Tuning an antibody Fv against a Hymenobacter STAS/SEC14 protein

The starting design is an antibody Fv whose heavy-chain loops rest against a mostly helical face of a STAS/SEC14 domain-containing protein from Hymenobacter. Every structure and outcome here is a computed prediction, with no assay behind it.

Target sequence: MIPTPPLPLLQLTPRPDLGILMGRWGFQPGPAQLPAAYEELARVGLREKCCFWLQDIRRRTLNDPQTTQWLLTDFFPDMAAQLGARLCVAYLVGPDLHQQIVTGPAFAPIDSYTGQPFVVGFFGDEGEAISWLTAQQEAAHP

Starting design: VH: EVQLQESGPSLVKPSQTLSLTCSVTGDLIIYYRWNWIRKFPGNKLEYMGYISLSGEAYYNPSLESRISITRDTSKNQYYLQLNSVTTEDTATYFCARGKRIFAFDYWGQGTTLTVSS VL: QAVVTQESALTTSPGETVTLTCRSSTGAVTTGDNANWVQEKPDHLFTGLIGGTSNRVPGVPARFSGSLIGDKAALTITGAQTEDEAIYFCALRGPNYFVFGGGTKLTVL

Predicted starting complex, target first:
Amino acid sequence: MIPTPPLPLLQLTPRPDLGILMGRWGFQPGPAQLPAAYEELARVGLREKCCFWLQDIRRRTLNDPQTTQWLLTDFFPDMAAQLGARLCVAYLVGPDLHQQIVTGPAFAPIDSYTGQPFVVGFFGDEGEAISWLTAQQEAAHP
Amino acid sequence: EVQLQESGPSLVKPSQTLSLTCSVTGDLIIYYRWNWIRKFPGNKLEYMGYISLSGEAYYNPSLESRISITRDTSKNQYYLQLNSVTTEDTATYFCARGKRIFAFDYWGQGTTLTVSS
Amino acid sequence: QAVVTQESALTTSPGETVTLTCRSSTGAVTTGDNANWVQEKPDHLFTGLIGGTSNRVPGVPARFSGSLIGDKAALTITGAQTEDEAIYFCALRGPNYFVFGGGTKLTVL
Repeated sequence: MIPTPPLPLLQLTPRPDLGILMGRWGFQPGPAQLPAAYEELARVGLREKCCFWLQDIRRRTLNDPQTTQWLLTDFFPDMAAQLGARLCVAYLVGPDLHQQIVTGPAFAPIDSYTGQPFVVGFFGDEGEAISWLTAQQEAAHP
Repeated sequence: EVQLQESGPSLVKPSQTLSLTCSVTGDLIIYYRWNWIRKFPGNKLEYMGYISLSGEAYYNPSLESRISITRDTSKNQYYLQLNSVTTEDTATYFCARGKRIFAFDYWGQGTTLTVSS
Repeated sequence: QAVVTQESALTTSPGETVTLTCRSSTGAVTTGDNANWVQEKPDHLFTGLIGGTSNRVPGVPARFSGSLIGDKAALTITGAQTEDEAIYFCALRGPNYFVFGGGTKLTVL
């Protein structure tokens, strides 16, 4: 009997046809696994010179508060600086997590990122996430 | 505020192993790269190596045969081990935090180690 | 390994602009060399100033800037202050390590 291999924590697929870097997150990791996974996302984002990311976290729950703070204050600003462009991150979330985000304080509304080197949005539908990223691309190249 | 503190012996005999600890407060070591650098008498700096976010270590080729860098995430510490020391290893040893482009943004205050009979 | 070369000493005055340079023995310095600049003040007080050639470490005063000038990395202090008297090291990236220059002693009279 051959065991089924587990889903990878993070599977990255550049979509040059969409101008988007897609990440599919396979499960909710312990907090100690997140920094290395985000470093791999950074490596691929820089290689592809892509500042429009769709991150499918429908198999995940919220990050711990410390990881969230690290992403907002260190990782995302640093990534935008290295790309030389504003970083746009669309998180695709399941319905339960989407409700938690809408009712909780973890991330600010999209409009509150005005003037910052990055913006984060949360979406319950993949089509909406892609449409939002496309709109960000249009705004960067009027 | 991130703070780094080196600790270990101030004197080691030739042919022995030097072992140093860097204790980090104000942030978790899993988020960054962590370097060891030494300053020789005569004010020359040598980059020794680092341990990555994933716990993989990378070394200056000049030291690769004798160096080991490890970490303990539960204690928020990382370590330097240098084998088969000689008097030429006498230096002040520093730990330093790094990111992808900011290789050395925060430093410890250094610890001086003398290799002498 | 590359040899990284800096001026041994430079003198400036408060309010003046001074530029320190960092040269590699292996060729022109590029953005791929990830030039970093660090400041050492008395009693081994090291702080990072610049990384990635031109990116200022957060909290570093705006008078410090990094660039490429010709074949070299450069650190420019626009409007030097007396507290800027220090030794400045550059570091250039090898494959999985850095090489430090010999340091430039900056005197601010």

Numbering runs sequentially along each chain. In CDR-H1, heavy L28 lies against target Q66, heavy I30 covers target A32 and P35, and heavy Y31 nestles among target P35, Q66 and W70 while hydrogen bonding to T67. Heavy Y32 hydrogen bonds to target D74, and heavy R33 forms a salt bridge with target E39. From CDR-H2, heavy L53 leans on target P35. In CDR-H3, heavy K99 pairs with target D74, heavy R100 pairs with target E39 and touches L46 and Q82, and heavy I101 meets target Q82.

Each candidate is built from the best design so far, called the reference, and compared with it.

1. Problem: Should I prioritize heavy R100F when choosing which binders to make? Solution: Yes, predicted binding rises. The arginine's salt bridge to target E39 and its contact with L46 give way to a ring lying against target A42, D78 and Q82. Elsewhere, heavy Y31 gains a backbone hydrogen bond to target W70, heavy Y32 reaches that same tryptophan, and heavy L53 meets target E39. The closer fit seems to outweigh the lost charge pair. This candidate becomes the reference.

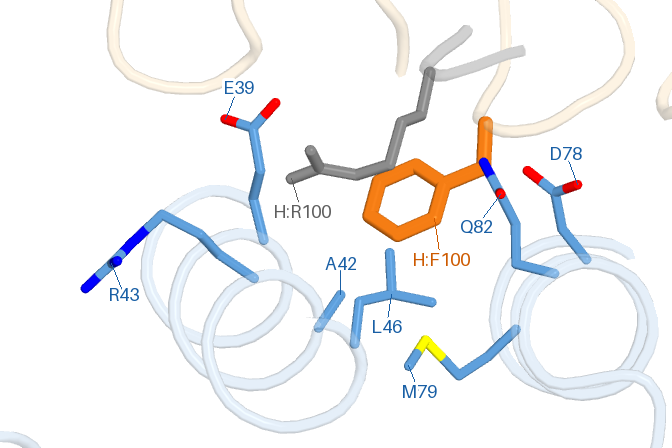
Heavy R100F, with the old side chain in gray, the new one in orange, and target residues including E39, A42, D78 and Q82 in blue. Dashes in these pictures mark polar contacts in a single prediction; the description keeps to bonds found in a majority of the models.

2. Problem: Plainly, do heavy L28G and Y31R help or harm binding? Solution: They harm predicted binding severely. The reference uses heavy L28 and Y31 to cover target P35, Q66, T67 and W70, and the candidate cannot be placed reliably on the target. Glycine removes a side chain and arginine replaces an aromatic ring with a flexible charge, so either could undo that fit.

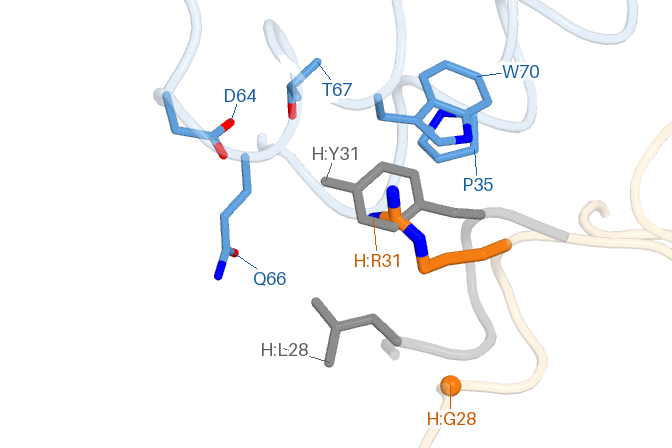
Heavy Y31R and L28G beside target P35, Q66, T67 and W70.

3. Problem: Would you expect heavy R33Q, S52N and L53I to help the binder engage the target? Solution: No, they are expected to hinder it greatly. No dependable binding arrangement emerges. Glutamine cannot preserve heavy R33's salt bridge to target E39, and isoleucine branches differently from heavy L53, which fits against target P35, E39 and W70. Heavy S52 only grazes target E39. Lost charge and altered shape are both plausible causes.

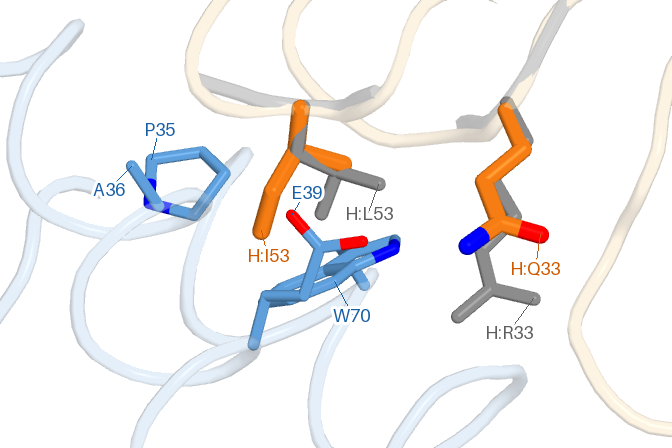
Heavy L53I and R33Q, overlaid on the reference pose, near target P35, E39 and W70.

4. Problem: I'm deciding whether to order heavy F100R with light D33N. Does it bind better or worse than the reference? Solution: Worse; modelled binding drops. Arginine recovers the salt bridge to target E39 and hydrogen bonds to its backbone, but gives up the ring's contacts with target A42 and D78. Target W70 also loses heavy Y31's backbone hydrogen bond and its contact with heavy L53. Light position 33 has no lasting target contact either way, so reversing candidate 1 is the likelier cause.

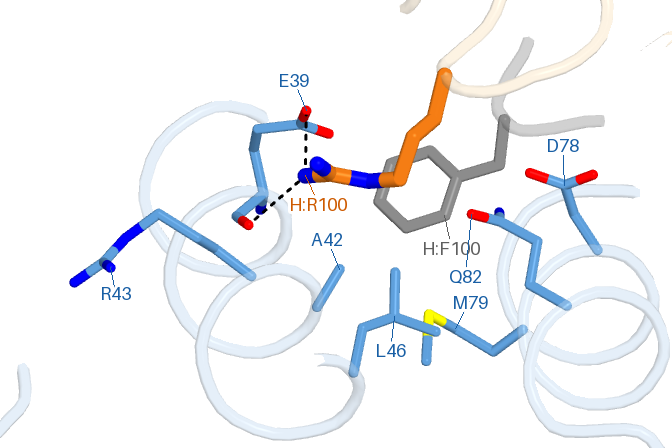
Heavy F100R among target E39, A42, L46, D78 and Q82.

5. Problem: Is the binder worse than the reference after heavy S52T, heavy F100R and light N96G? Solution: Yes, it is predicted to bind far worse. The ring against target A42, D78 and Q82 is gone, and the Fv's placement becomes uncertain. Yet candidate 4 loses that ring at less cost, heavy S52 hardly reaches target E39, and light N96 has no regular target partner. The contacts do not explain so large a drop.

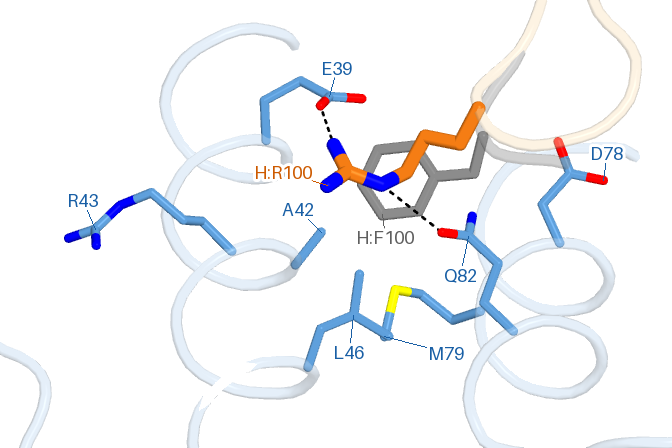
Heavy F100R with target E39, A42, D78 and Q82 nearby.

6. Problem: Do heavy S52T, heavy L53I and light N34Y help or harm? Solution: They do great harm to computed binding. The model finds no convincing way to seat this Fv. Of the original residues, only heavy L53 has substantial contacts, with target P35, E39 and W70. Heavy L53I also appears in candidate 3, suggesting that leucine's shape matters, though a bulky tyrosine at light position 34 could disturb neighbouring loops.

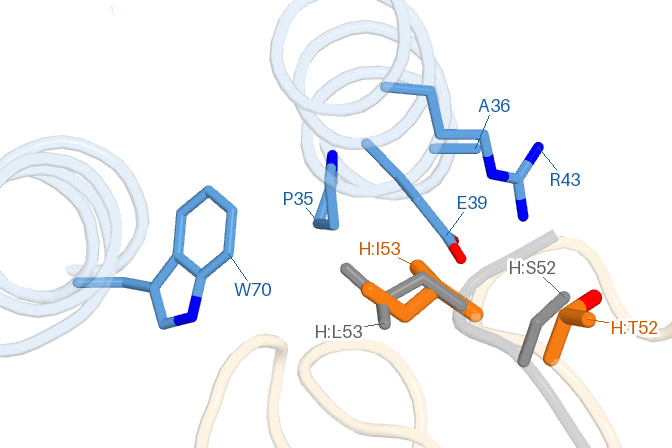
Heavy L53I and S52T facing target P35, E39 and W70.

7. Problem: Would you expect heavy K99R, heavy F100R and light D33N to help engagement? Solution: Yes, they are predicted to help. Where heavy K99 pairs only with target D74, arginine lies along both D74 and D78 and forms salt bridges with them. Heavy R100 trades contact with target A42 for a salt bridge to E39 and a hydrogen bond to Q82, and heavy D27 gains a hydrogen bond to target Q66. Light N33 has no persistent contact. Only heavy K99R separates this design from candidate 4, so it earns the credit, probably because its broad charged tip spans acids a helical turn apart. All three changes enter the reference.

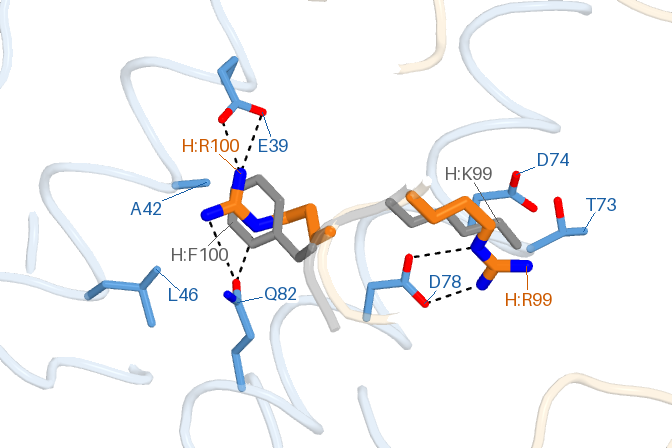
Heavy F100R and K99R alongside target E39, D74, D78 and Q82.

8. Problem: If I order heavy Y31A, R33L and F102H, should I expect better or worse binding? Solution: Much worse, by prediction. Alanine strips away the ring and hydroxyl that heavy Y31 sets against target P35, Q66, T67 and W70, while leucine cannot replace heavy R33's salt bridge to target E39. Heavy F102 merely brushes target D78. The first two changes look most costly, but there is no trustworthy complex to check.

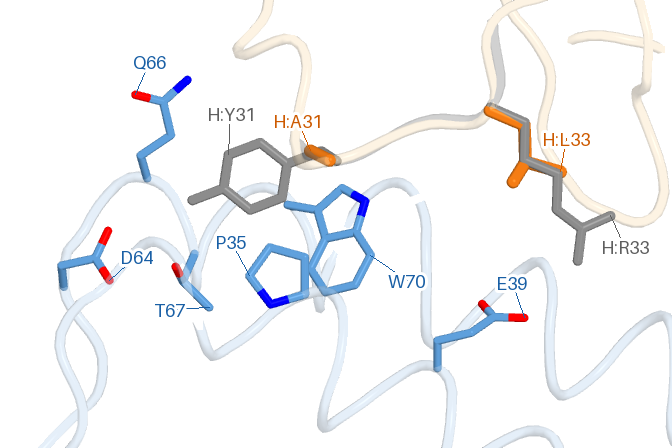
Heavy Y31A and R33L, overlaid on the reference pose, near target P35, E39, T67 and W70.

9. Problem: Is this a worse binder after heavy D27T and R99K? Solution: Yes, it binds worse in the model. Lysine keeps the salt bridge to target D74 but lets go of D78, and threonine loses heavy D27's hydrogen bond to target Q66. This fits the idea that reaching target D78 matters, although the two losses are not separated here.

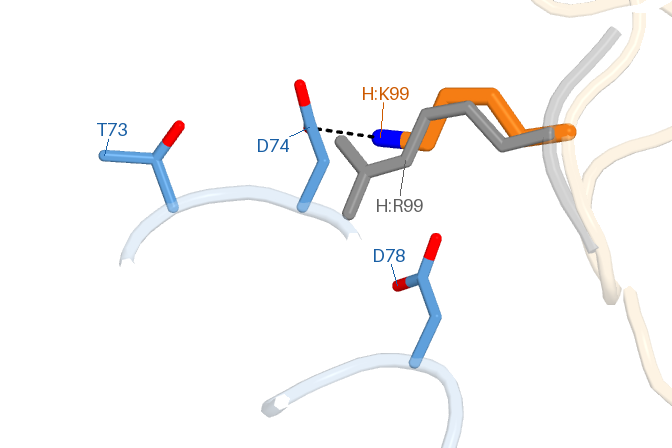
Heavy R99K opposite target T73, D74 and D78.

10. Problem: Should I prioritize heavy L28I with Y31H? Solution: No, predicted binding falls sharply. The candidate has no well-defined position on the target. Histidine is smaller and more polar than tyrosine, and probably cannot both fill the space by target P35 and W70 and reach T67. Isoleucine may also fit target Q66 less well than heavy L28 does.

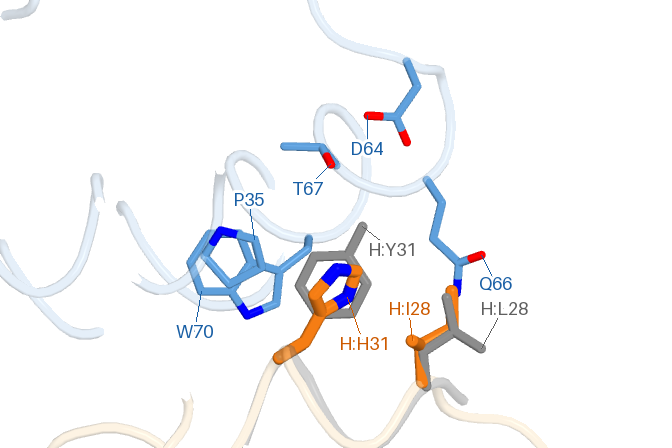
Heavy Y31H and L28I, overlaid on the reference pose, beside target P35, Q66, T67 and W70.

11. Problem: Put simply, does heavy R99D help or harm? Solution: It harms modelled binding badly. This change alone is enough to leave the complex unresolved. It replaces the positive partner of target D74 and D78 with a short, negative side chain, most likely turning attraction into repulsion.

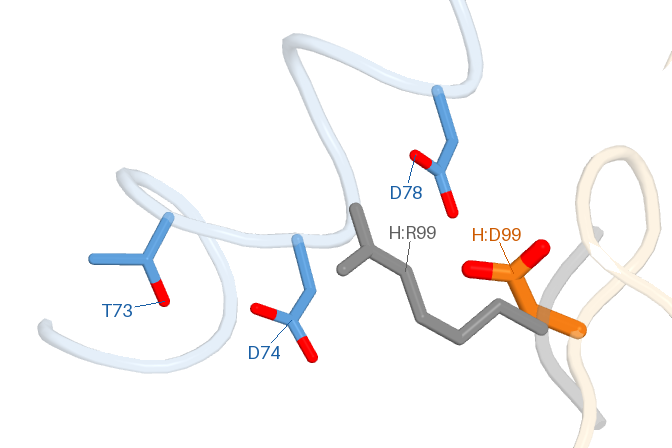
Heavy R99D, overlaid on the reference pose, opposite target T73, D74 and D78.

12. Problem: Would you expect heavy Y32V, L53F and R99H to help engagement? Solution: No, the prediction is a large loss. Valine cannot make heavy Y32's hydrogen bond to target D74, phenylalanine may crowd the leucine's place by target P35 and W70, and mostly neutral histidine is a poor substitute for arginine at target D74 and D78. Without a reliable structure, all three remain suspects.

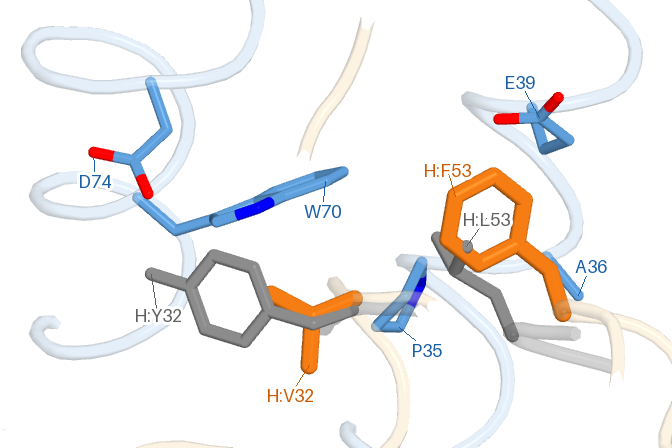
Heavy L53F and Y32V, overlaid on the reference pose, near target P35, W70 and D74.

13. Problem: I'm considering heavy Y31F, R99T and F102P. Is binding better or worse? Solution: Far worse, as computed. Again the Fv has no clear placement. Phenylalanine keeps heavy Y31's ring but lacks a hydroxyl to offer target T67, and threonine cannot form salt bridges with target D74 and D78. Proline could reshape CDR-H3, even though heavy F102 scarcely meets the target. The hydroxyl's own contribution therefore stays unknown.

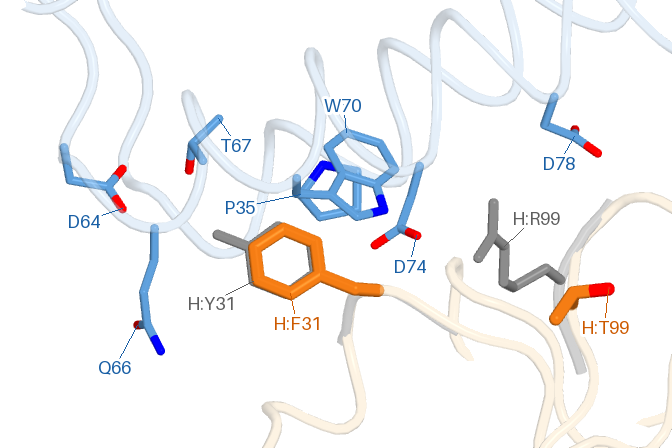
Heavy Y31F and R99T with target T67, W70, D74 and D78.

14. Problem: Is the binder worse after heavy D27N and R100F? Solution: No, it is predicted to bind better. In place of arginine's salt bridge, heavy F100 settles against target E39, F75 and D78, and its backbone hydrogen bonds to target Q82. Heavy position 27 loses its hydrogen bond to target Q66, and heavy Y32 slips off target W70. Candidate 1 suggests that the ring helps, but its share cannot be separated from the asparagine's here. Both changes are carried forward.

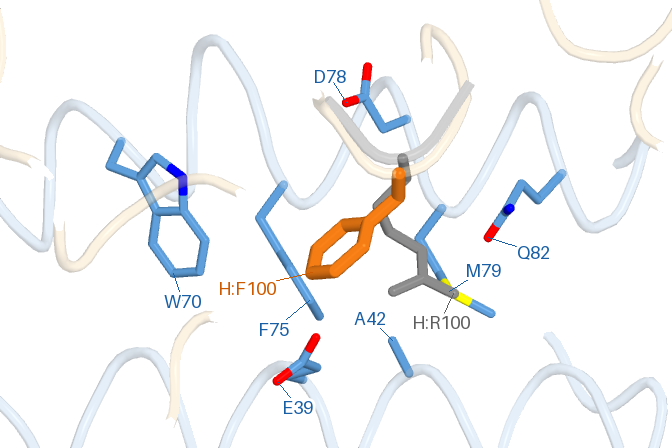
Heavy R100F among target E39, F75, D78 and Q82.

15. Problem: Should I prioritize heavy S52T, F100M and I101L? Solution: There is no particular reason to; predicted binding is about the same. Methionine keeps the ring's contacts with target F75 and D78, leaves E39, and rests against M79 and Q82. Heavy L101 stays on target D78 and A81, losing Q82 but adding a hydrogen bond from its backbone to D78. Heavy T52 skims target E39 just as serine does, and heavy R99 loses its close packing with target D78. The gains and losses appear to cancel, and the reference stands.

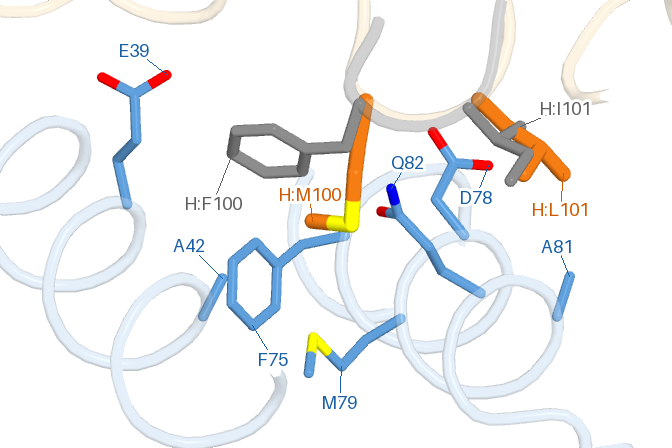
Heavy F100M and I101L beside target F75, D78, M79, A81 and Q82.

The best design overall is candidate 14, which carries heavy D27N, K99R and R100F plus light D33N. It is predicted to bind far better than the start, and its interface is modelled with confidence.

Final design: VH: EVQLQESGPSLVKPSQTLSLTCSVTGNLIIYYRWNWIRKFPGNKLEYMGYISLSGEAYYNPSLESRISITRDTSKNQYYLQLNSVTTEDTATYFCARGRFIFAFDYWGQGTTLTVSS VL: QAVVTQESALTTSPGETVTLTCRSSTGAVTTGNNANWVQEKPDHLFTGLIGGTSNRVPGVPARFSGSLIGDKAALTITGAQTEDEAIYFCALRGPNYFVFGGGTKLTVL

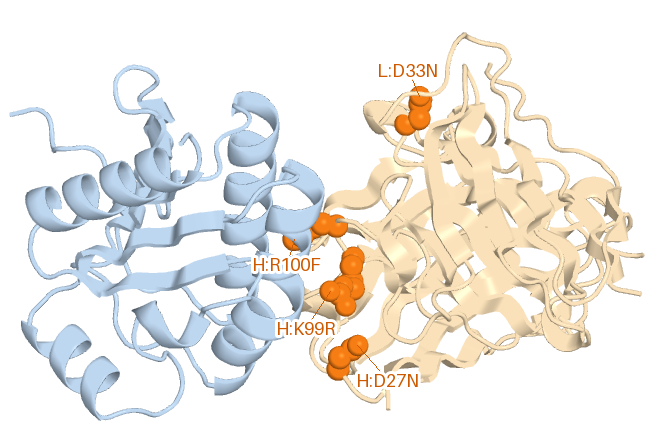
The whole final complex, with the target in pale blue, the binder in pale orange, and side chains that differ from the start as orange spheres.

What does this target want from a binder? At target D74 and D78, the predictions favor a long, positive side chain from heavy position 99. Arginine does better than lysine, and in the final design it touches both acids and forms a salt bridge with D78. At heavy position 100 they favor a large hydrophobic residue near target F75, followed by an aliphatic one at heavy 101 against target D78 and A81. Phenylalanine with isoleucine serves, and the candidate bearing methionine with leucine does about as well.

Across the rest of the face, the predictions favor keeping heavy Y31 at target T67 and W70, heavy Y32 at target D74, and positive heavy R33 at target E39. Aliphatic heavy L28, I30 and L53 complete the fit around target Q66, A32 and P35. The light chain makes no steady contact, and neither light D33N nor heavy D27N has a demonstrated benefit of its own.

The clearest thing to avoid is a negative charge at heavy position 99. Replacing heavy L28, Y31, Y32, R33 or L53 also looks risky: every candidate that does so loses much of its predicted binding, although each carries other changes that may share the blame.